Side chains at the interface of a minibinder and a phosphotransferase

A histidine sits in a loop of four consecutive ring-bearing residues, offering a partner both its side chain and its backbone. It belongs to our target, a phosphotransferase from Vibrionaceae, which we approach with a helical minibinder of 90 residues.

The target sequence is: MNNSVLRRVKQQRDYLASSEATHSHTPLTSRQLIHGDFHHFNVFFDSNRTVSDVIDWDLVQNMPPAYELARACMYMFDLELHRSLALLKGYMSVKPLSRLELNDGAKAWAVYADHHVWALEEVFLKNNTAAQKFIPQRDFVPFMEQWSQIESVLF

The starting binder is: NEVKDAVKDILDYLRKVFRKLNGDGDVDDEDFKAFLSGSGPEASLDEEFREKKKEEYAERNGSDDPEPMEELLEEDDDIDEIFFNVFLSL

Every structure here is a computational prediction, and every outcome is calculated from the modelled interface rather than measured. Each round makes substitutions in the template, the best binder so far, which changes only when a variant outranks it.

What does Arg50Lys + Asn61Leu + Glu75Gln do, when the original residues respectively touch target Phe41, hydrogen-bond to target Asp53 and pair with target Arg49? Predicted binding is about the same, so the template stays. Lys50 still meets target Phe41, while both polar links vanish. They may be worth little because water competes for such groups.

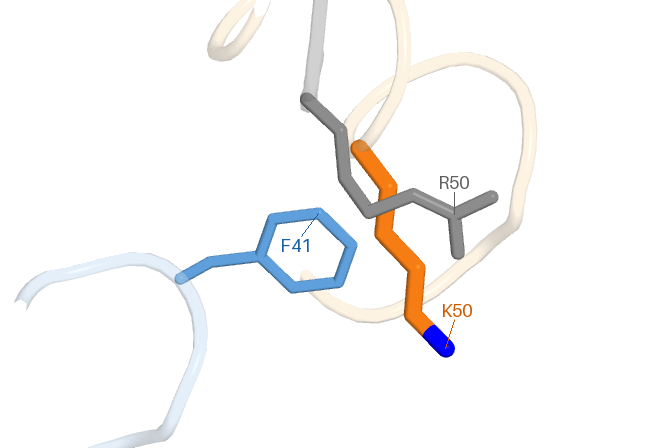
Arg50Lys beside target Phe41, with the old side chain gray, the new one orange and the target blue. Dashes in these pictures mark polar contacts in a single prediction; the description keeps to bonds found in a majority of the models.

Binder Val3 touches target Asn2 and Phe124, Tyr13 hydrogen-bonds to target His23 and the Leu16 backbone, and Leu73 grazes the surface. How does Val3Ile + Tyr13Glu + Leu73Ile fare? It ranks lower, and its placement is too uncertain for contacts to be read. Losing the tyrosine ring, which lies along target Arg13, Leu16 and Ala17, is one possible cause.

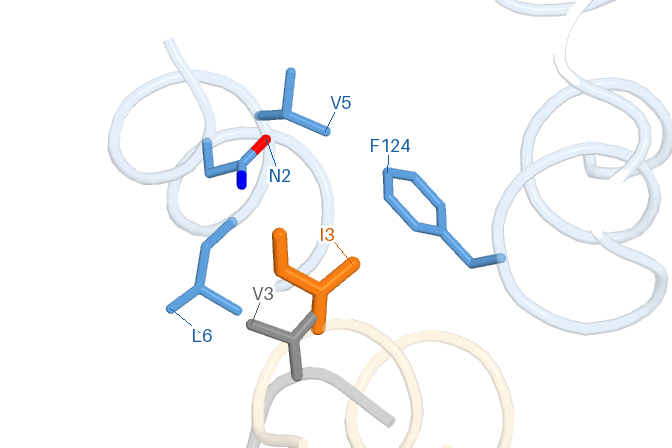
Val3Ile near target Asn2, Leu6 and Phe124.

What about Lys8Gly + Ile10Val + Pro41Thr? Lys8 rests on target Leu125, Ile10 on target Val9, Gln12 and Arg13, and Pro41 on target His39 and Tyr75. The set is expected to reduce affinity. Val10 loses target Gln12, Thr41 loses target His39, and the salt bridge from binder Asp9 to target Arg13 breaks. Smaller side chains and a flexible glycine may loosen the first helix.

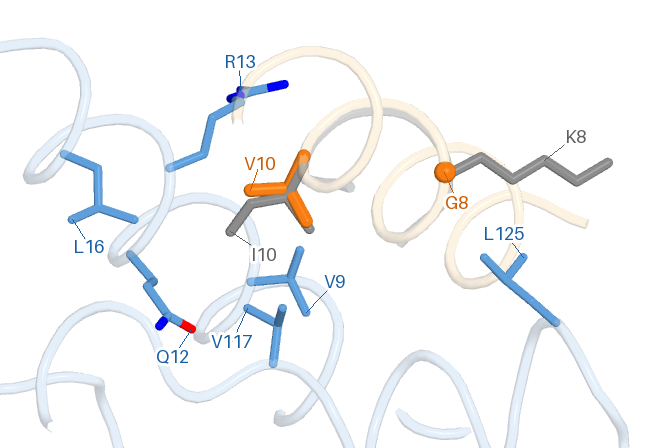
Ile10Val and Lys8Gly with target Val9, Gln12, Arg13 and Leu125.

Binder Phe35, Pro68 and Phe84 touch target His115, Phe44 and Ser93 respectively. What follows from Phe35Tyr + Pro68Phe + Phe84Lys? This is predicted to boost binding and becomes the template. Tyr35 adds a hydrogen bond to target His115, Phe68 spans target Phe41 and Phe44, and Lys84 only skims the surface. The added bond and ring packing plausibly outweigh two backbone hydrogen bonds lost from the binder's second helix.

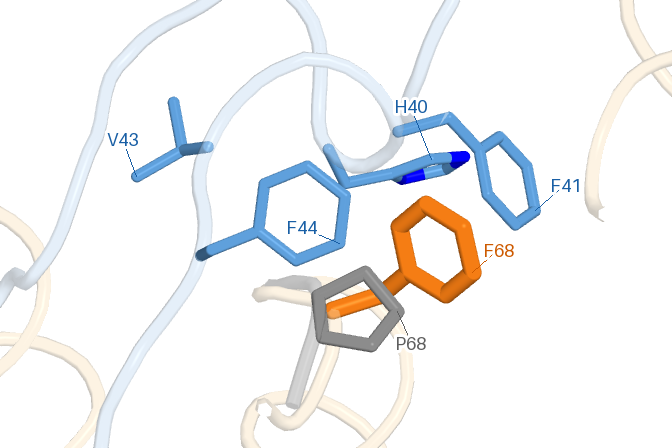
Pro68Phe beside target Phe41 and Phe44.

How does the target receive Val3Met + Phe83Tyr + Phe87Trp? Val3 touches target Asn2 and Phe124, while the two phenylalanines cover a greasy target patch including Phe38, Met76, Phe77 and Leu87. The variant ranks far lower. Met3 reaches target Val5, Leu6 and Val9, Tyr83 hydrogen-bonds to target His40, and Trp87 keeps the same neighbors. These contacts hardly explain the fall, though the larger rings may crowd the patch.

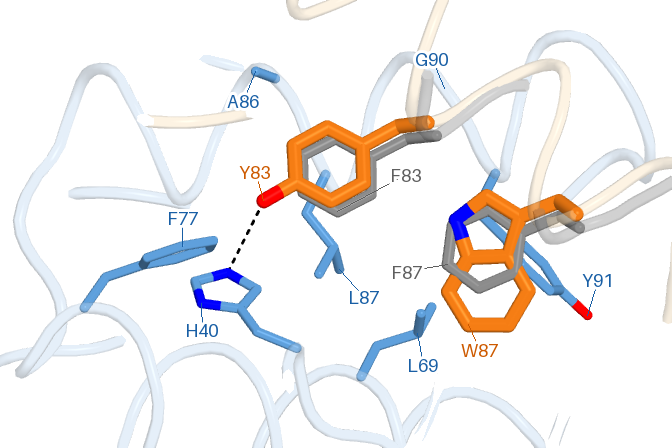
Phe87Trp and Phe83Tyr among target His40, Phe77, Leu87 and Tyr91.

Binder Phe68 covers target Phe41 and Phe44, Glu70 lies against target His40 and Phe41, and Leu90 meets target Phe38 and Val54. Where does Phe68Met + Glu70Arg + Leu90Tyr land? It ranks below the template. Met68 and Arg70 retain their partners, but Tyr90 loses target Val54, and binder Met69 loses its backbone bond to target His40. The fit along that loop may be disturbed.

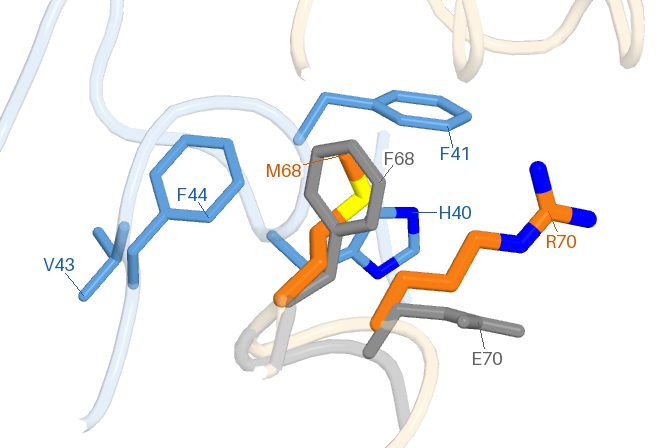
Phe68Met and Glu70Arg with target His40, Phe41 and Phe44.

What happens with Gly40Thr + Ser44Val, in a binder loop where Gly40 has no lasting partner and Ser44 just brushes target His39? The pair is expected to enhance affinity and is carried forward. Thr40 packs against target Tyr75 and hydrogen-bonds to it, while Val44 meets target Phe41. Both side chains branch close to the backbone, which may also steady the loop.

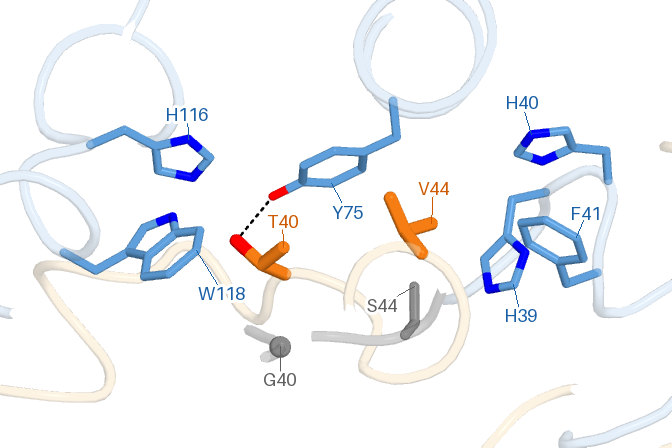
Gly40Thr and Ser44Val near target His39, Phe41 and Tyr75.

Binder Leu45 lies against target Trp118 and Phe134, while Asp80 and Lys84 scarcely reach the target helix bearing Ala86 and Ser93. What should we expect of Leu45Tyr + Asp80Glu + Lys84Arg? It ranks higher and takes over as template. Tyr45 keeps both aromatic partners and adds target Tyr75, Glu80 reaches target Ala86 and Lys89, and Arg84 remains peripheral. Longer reach probably helps, though no single substitution can claim the gain.

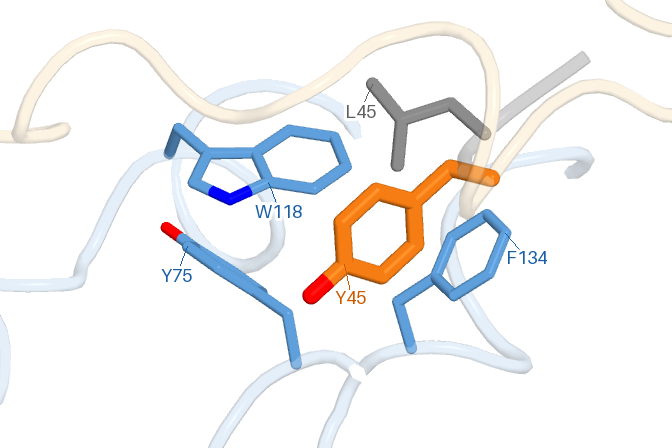
Leu45Tyr among target Tyr75, Trp118 and Phe134.

And Glu70Lys + Phe83Ala, when Glu70 bonds through its backbone to target His40 and Phe83 contacts target Phe38, Met76, Phe77 and Leu87? Expected affinity hardly moves, and the template stands. Lys70 preserves the backbone bond, while Ala83 retains only target Leu87. Binder Met69 now touches target Met76, perhaps compensating in part. A residue with many neighbors need not be indispensable.

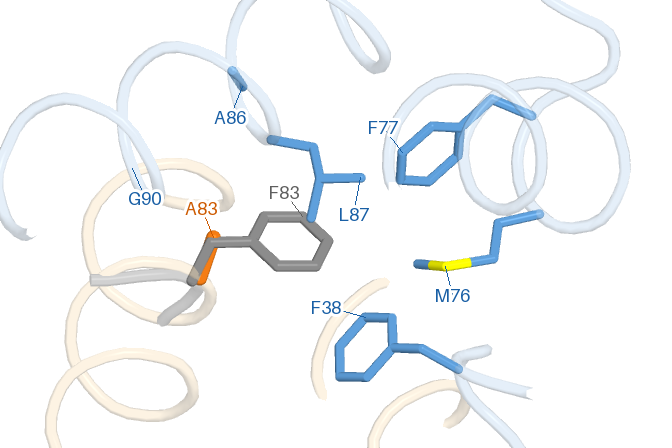
Phe83Ala facing target Phe38, Met76, Phe77 and Leu87.

Take Val3Ile + Pro41Ser + Arg50Asn. With Val3 on target Asn2 and Phe124, Pro41 on target His39 and Tyr75, and Arg50 on target Phe41, which way does it go? It is predicted to diminish binding. Ile3 adds target Leu6 and Asn50 keeps its partner, but Ser41 makes no stable contact. As with threonine earlier, the binder loop may miss proline's rigid ring.

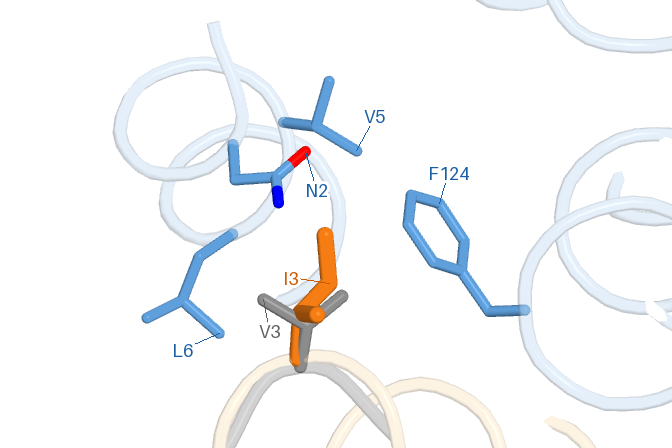
Val3Ile alongside target Asn2, Val5, Leu6 and Phe124.

Binder Glu2 touches target Leu6, and Tyr57 covers target Phe44, Asp53 and Ile55. Binder Met69 nestles against target Phe38 and Phe45, with backbone bonds to target His40 and Val43. What comes of Glu2Val + Tyr57Phe + Met69Tyr? It is expected to reduce affinity sharply. Val2 keeps its contact and Phe57 loses target Ile55, while Tyr69 gives up both phenylalanines and both bonds. A rigid ring probably cannot fit where flexible methionine does.

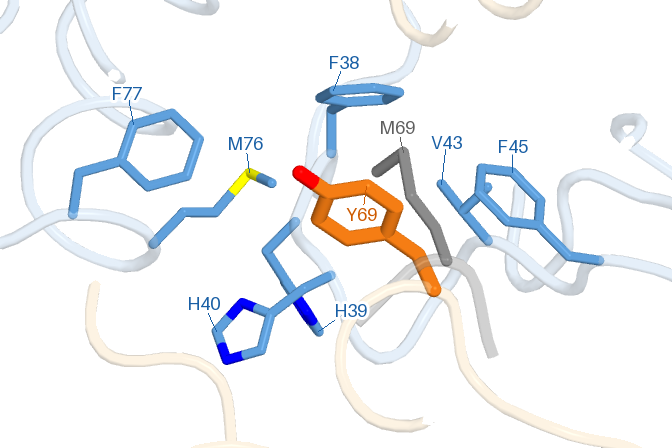
Met69Tyr among target Phe38, His40, Val43 and Phe45.

How about Leu21Phe + Glu70Tyr + Phe83Tyr, where Leu21 touches target His23, Glu70 target His40 and Phe41, and Phe83 the greasy patch? This variant ranks lower. Phe21 and Tyr70 keep their partners, but Tyr83 loses target Phe38, and binder Glu75 parts from target Arg49. Since alanine is tolerated at position 83, adding a hydroxyl there may cost more than removing the ring.

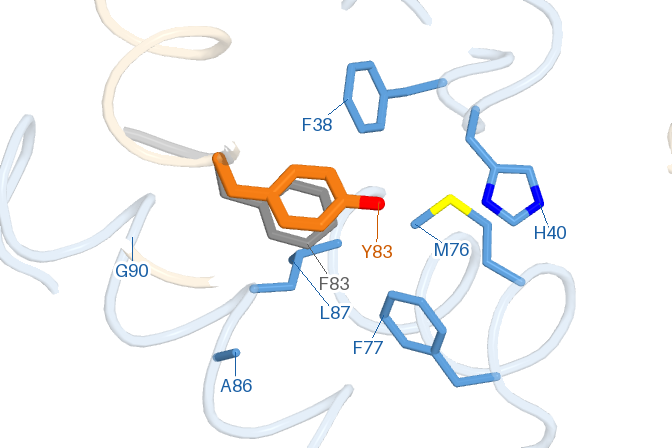
Phe83Tyr near target Phe38, Met76, Phe77 and Leu87.

Binder Tyr57 spans target Phe44, Asp53 and Ile55, Asn61 now lacks a regular partner, and Leu88 touches target Val94. What is the effect of Tyr57Ala + Asn61Arg + Leu88Lys? The changes are predicted to diminish binding. Ala57 holds only target Phe44, Arg61 grazes target Ser52, and Lys88 keeps its neighbor. Lost cover over the target's strands is a likely contributor.

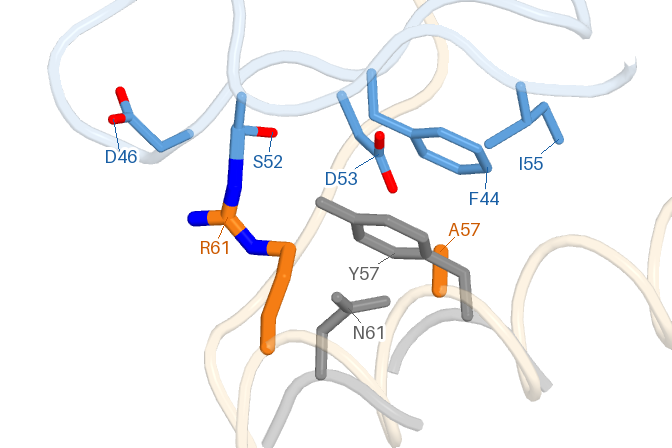
Tyr57Ala and Asn61Arg with target Phe44, Ser52, Asp53 and Ile55.

Where does Arg50Asn + Arg84Lys rank, given that Arg50 leans on target Phe41 and Arg84 only skims target Gly90, Ser93 and Val94? It ranks lower than the template. Both replacements keep those neighbors, so the contacts explain little, although binder Phe87 does slip away from target Gly90.

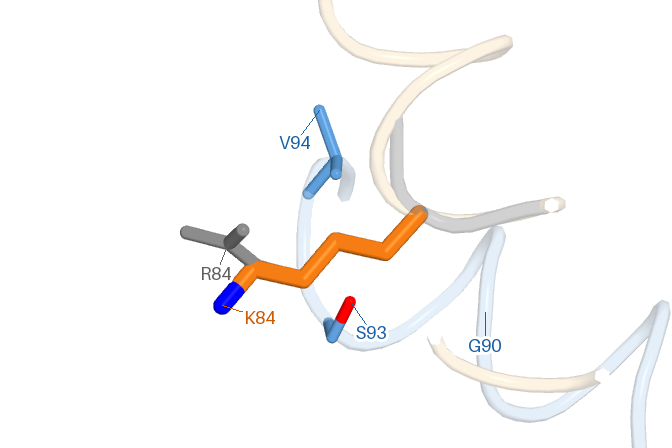
Arg84Lys opposite target Gly90, Ser93 and Val94.

Binder Glu2, Lys4 and Pro66 touch target Leu6, Leu125 and Phe44 respectively. What does Glu2Asp + Lys4Phe + Pro66Ala bring? Predicted affinity is essentially unchanged, and the template is retained. Each new residue meets the same partner, suggesting that these positions are fairly permissive.

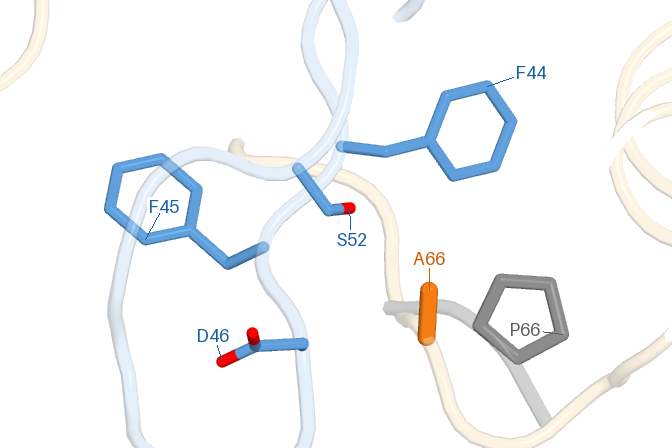
Pro66Ala beside target Phe44 and Phe45.

Now consider Asp9Glu + Val44Phe + Arg50Phe. Asp9 forms a salt bridge with target Arg13, Val44 now touches target His39, and Arg50 meets target Phe41, so what results? The trio is expected to reduce affinity. Glu9 loses the bridge, Phe44 merely brushes target Phe134, and Phe50 keeps its partner. The bridge may depend on length as well as charge, and the loop may lack room for another ring.

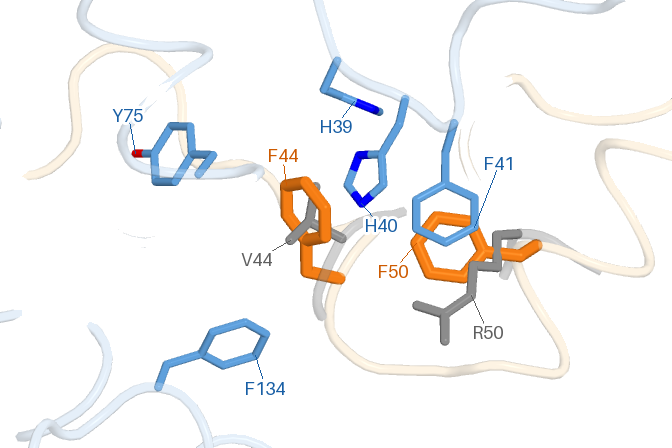
Val44Phe and Arg50Phe near target His39, Phe41 and Phe134.

Binder Lys8 rests on target Leu125, Leu36 on target Val117, and Ile79 on target Arg83 and Ala86. How does Lys8Arg + Leu36Phe + Ile79Glu compare? It is predicted to diminish binding. Arg8 holds its contact and Glu79 gains a salt bridge to target Arg83, but Phe36 moves onto target His115, which binder Tyr35 loses. The new ring appears to displace its neighbor.

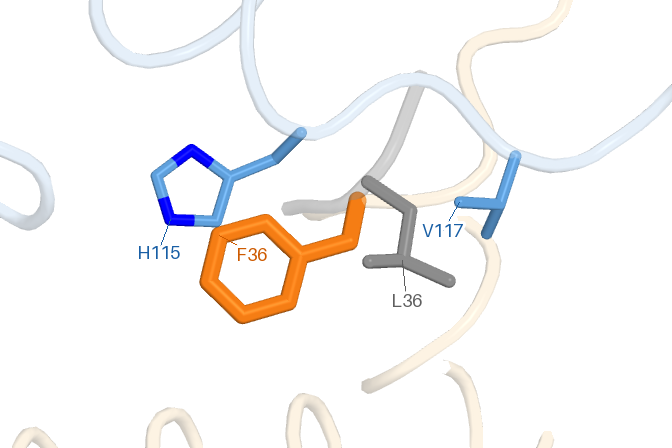
Leu36Phe with target His115 and Val117.

What of Tyr35Ser + Met69Tyr + Glu70Tyr, when Tyr35 hydrogen-bonds to target His115 and both Met69 and Glu70 pair with the backbone of target His40? It ranks much lower. Ser35 only grazes target Tyr112, Tyr69 loses target Phe38, and both backbone bonds to target His40 disappear. Suspicion again falls on tyrosine at position 69, though it is never tested alone.

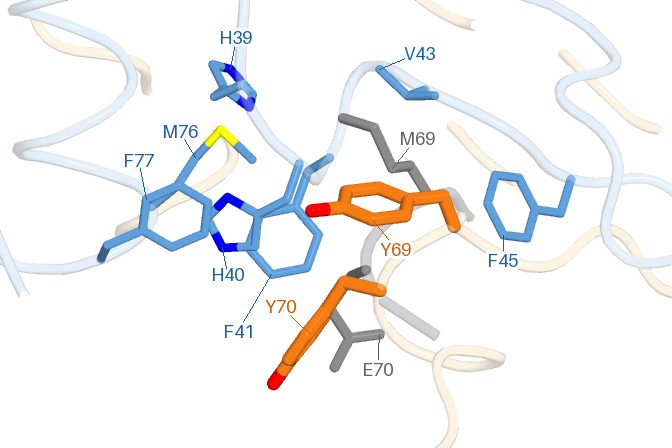
Met69Tyr and Glu70Tyr against target Phe38, His40, Phe41 and Val43.

The best design overall is the template from the eighth round, which ranks far higher than the start. It carries Phe35Tyr + Gly40Thr + Ser44Val + Leu45Tyr + Pro68Phe + Asp80Glu + Phe84Arg, and its interface is predicted with confidence.

Its sequence is: NEVKDAVKDILDYLRKVFRKLNGDGDVDDEDFKAYLSGSTPEAVYDEEFREKKKEEYAERNGSDDPEFMEELLEEDDDIEEIFRNVFLSL

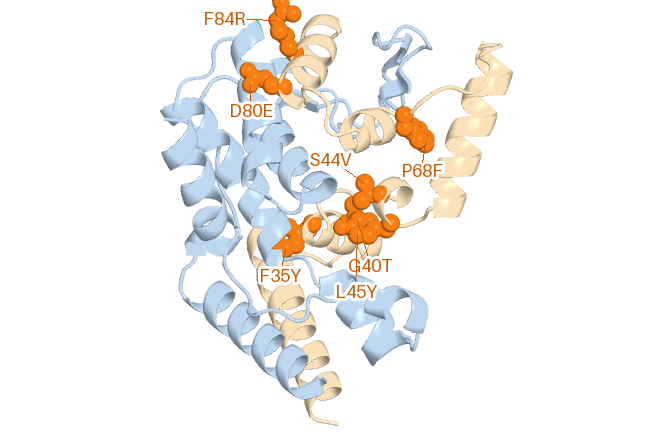
The final complex, with the target pale blue, the binder pale orange and side chains that differ from the start as orange spheres.

So what does this target want? The predictions favor a binder whose backbone at positions 67 to 70 pairs with target His40, Val43 and Phe45, with flexible Met69 tucked in and aromatic Phe68 beside it. In the binder loop they favor Thr40 for hydrogen bonding, rigid Pro41, compact Val44, and Tyr45 against target Tyr75, Trp118 and Phe134.

Elsewhere on the binder, they favor Asp9 opposite target Arg13, aliphatic Ile10 and Leu36, tyrosines at 13, 35 and 57, a long positive side chain at 50, Glu80 for reach, and Phe87 on the greasy patch. They disfavor sets that put tyrosine at 69 or 83, tryptophan at 87 or phenylalanine at 36 or 44, or that trim the first helix's contacting side chains. Because the substitutions come in groups, each of these preferences remains an inference.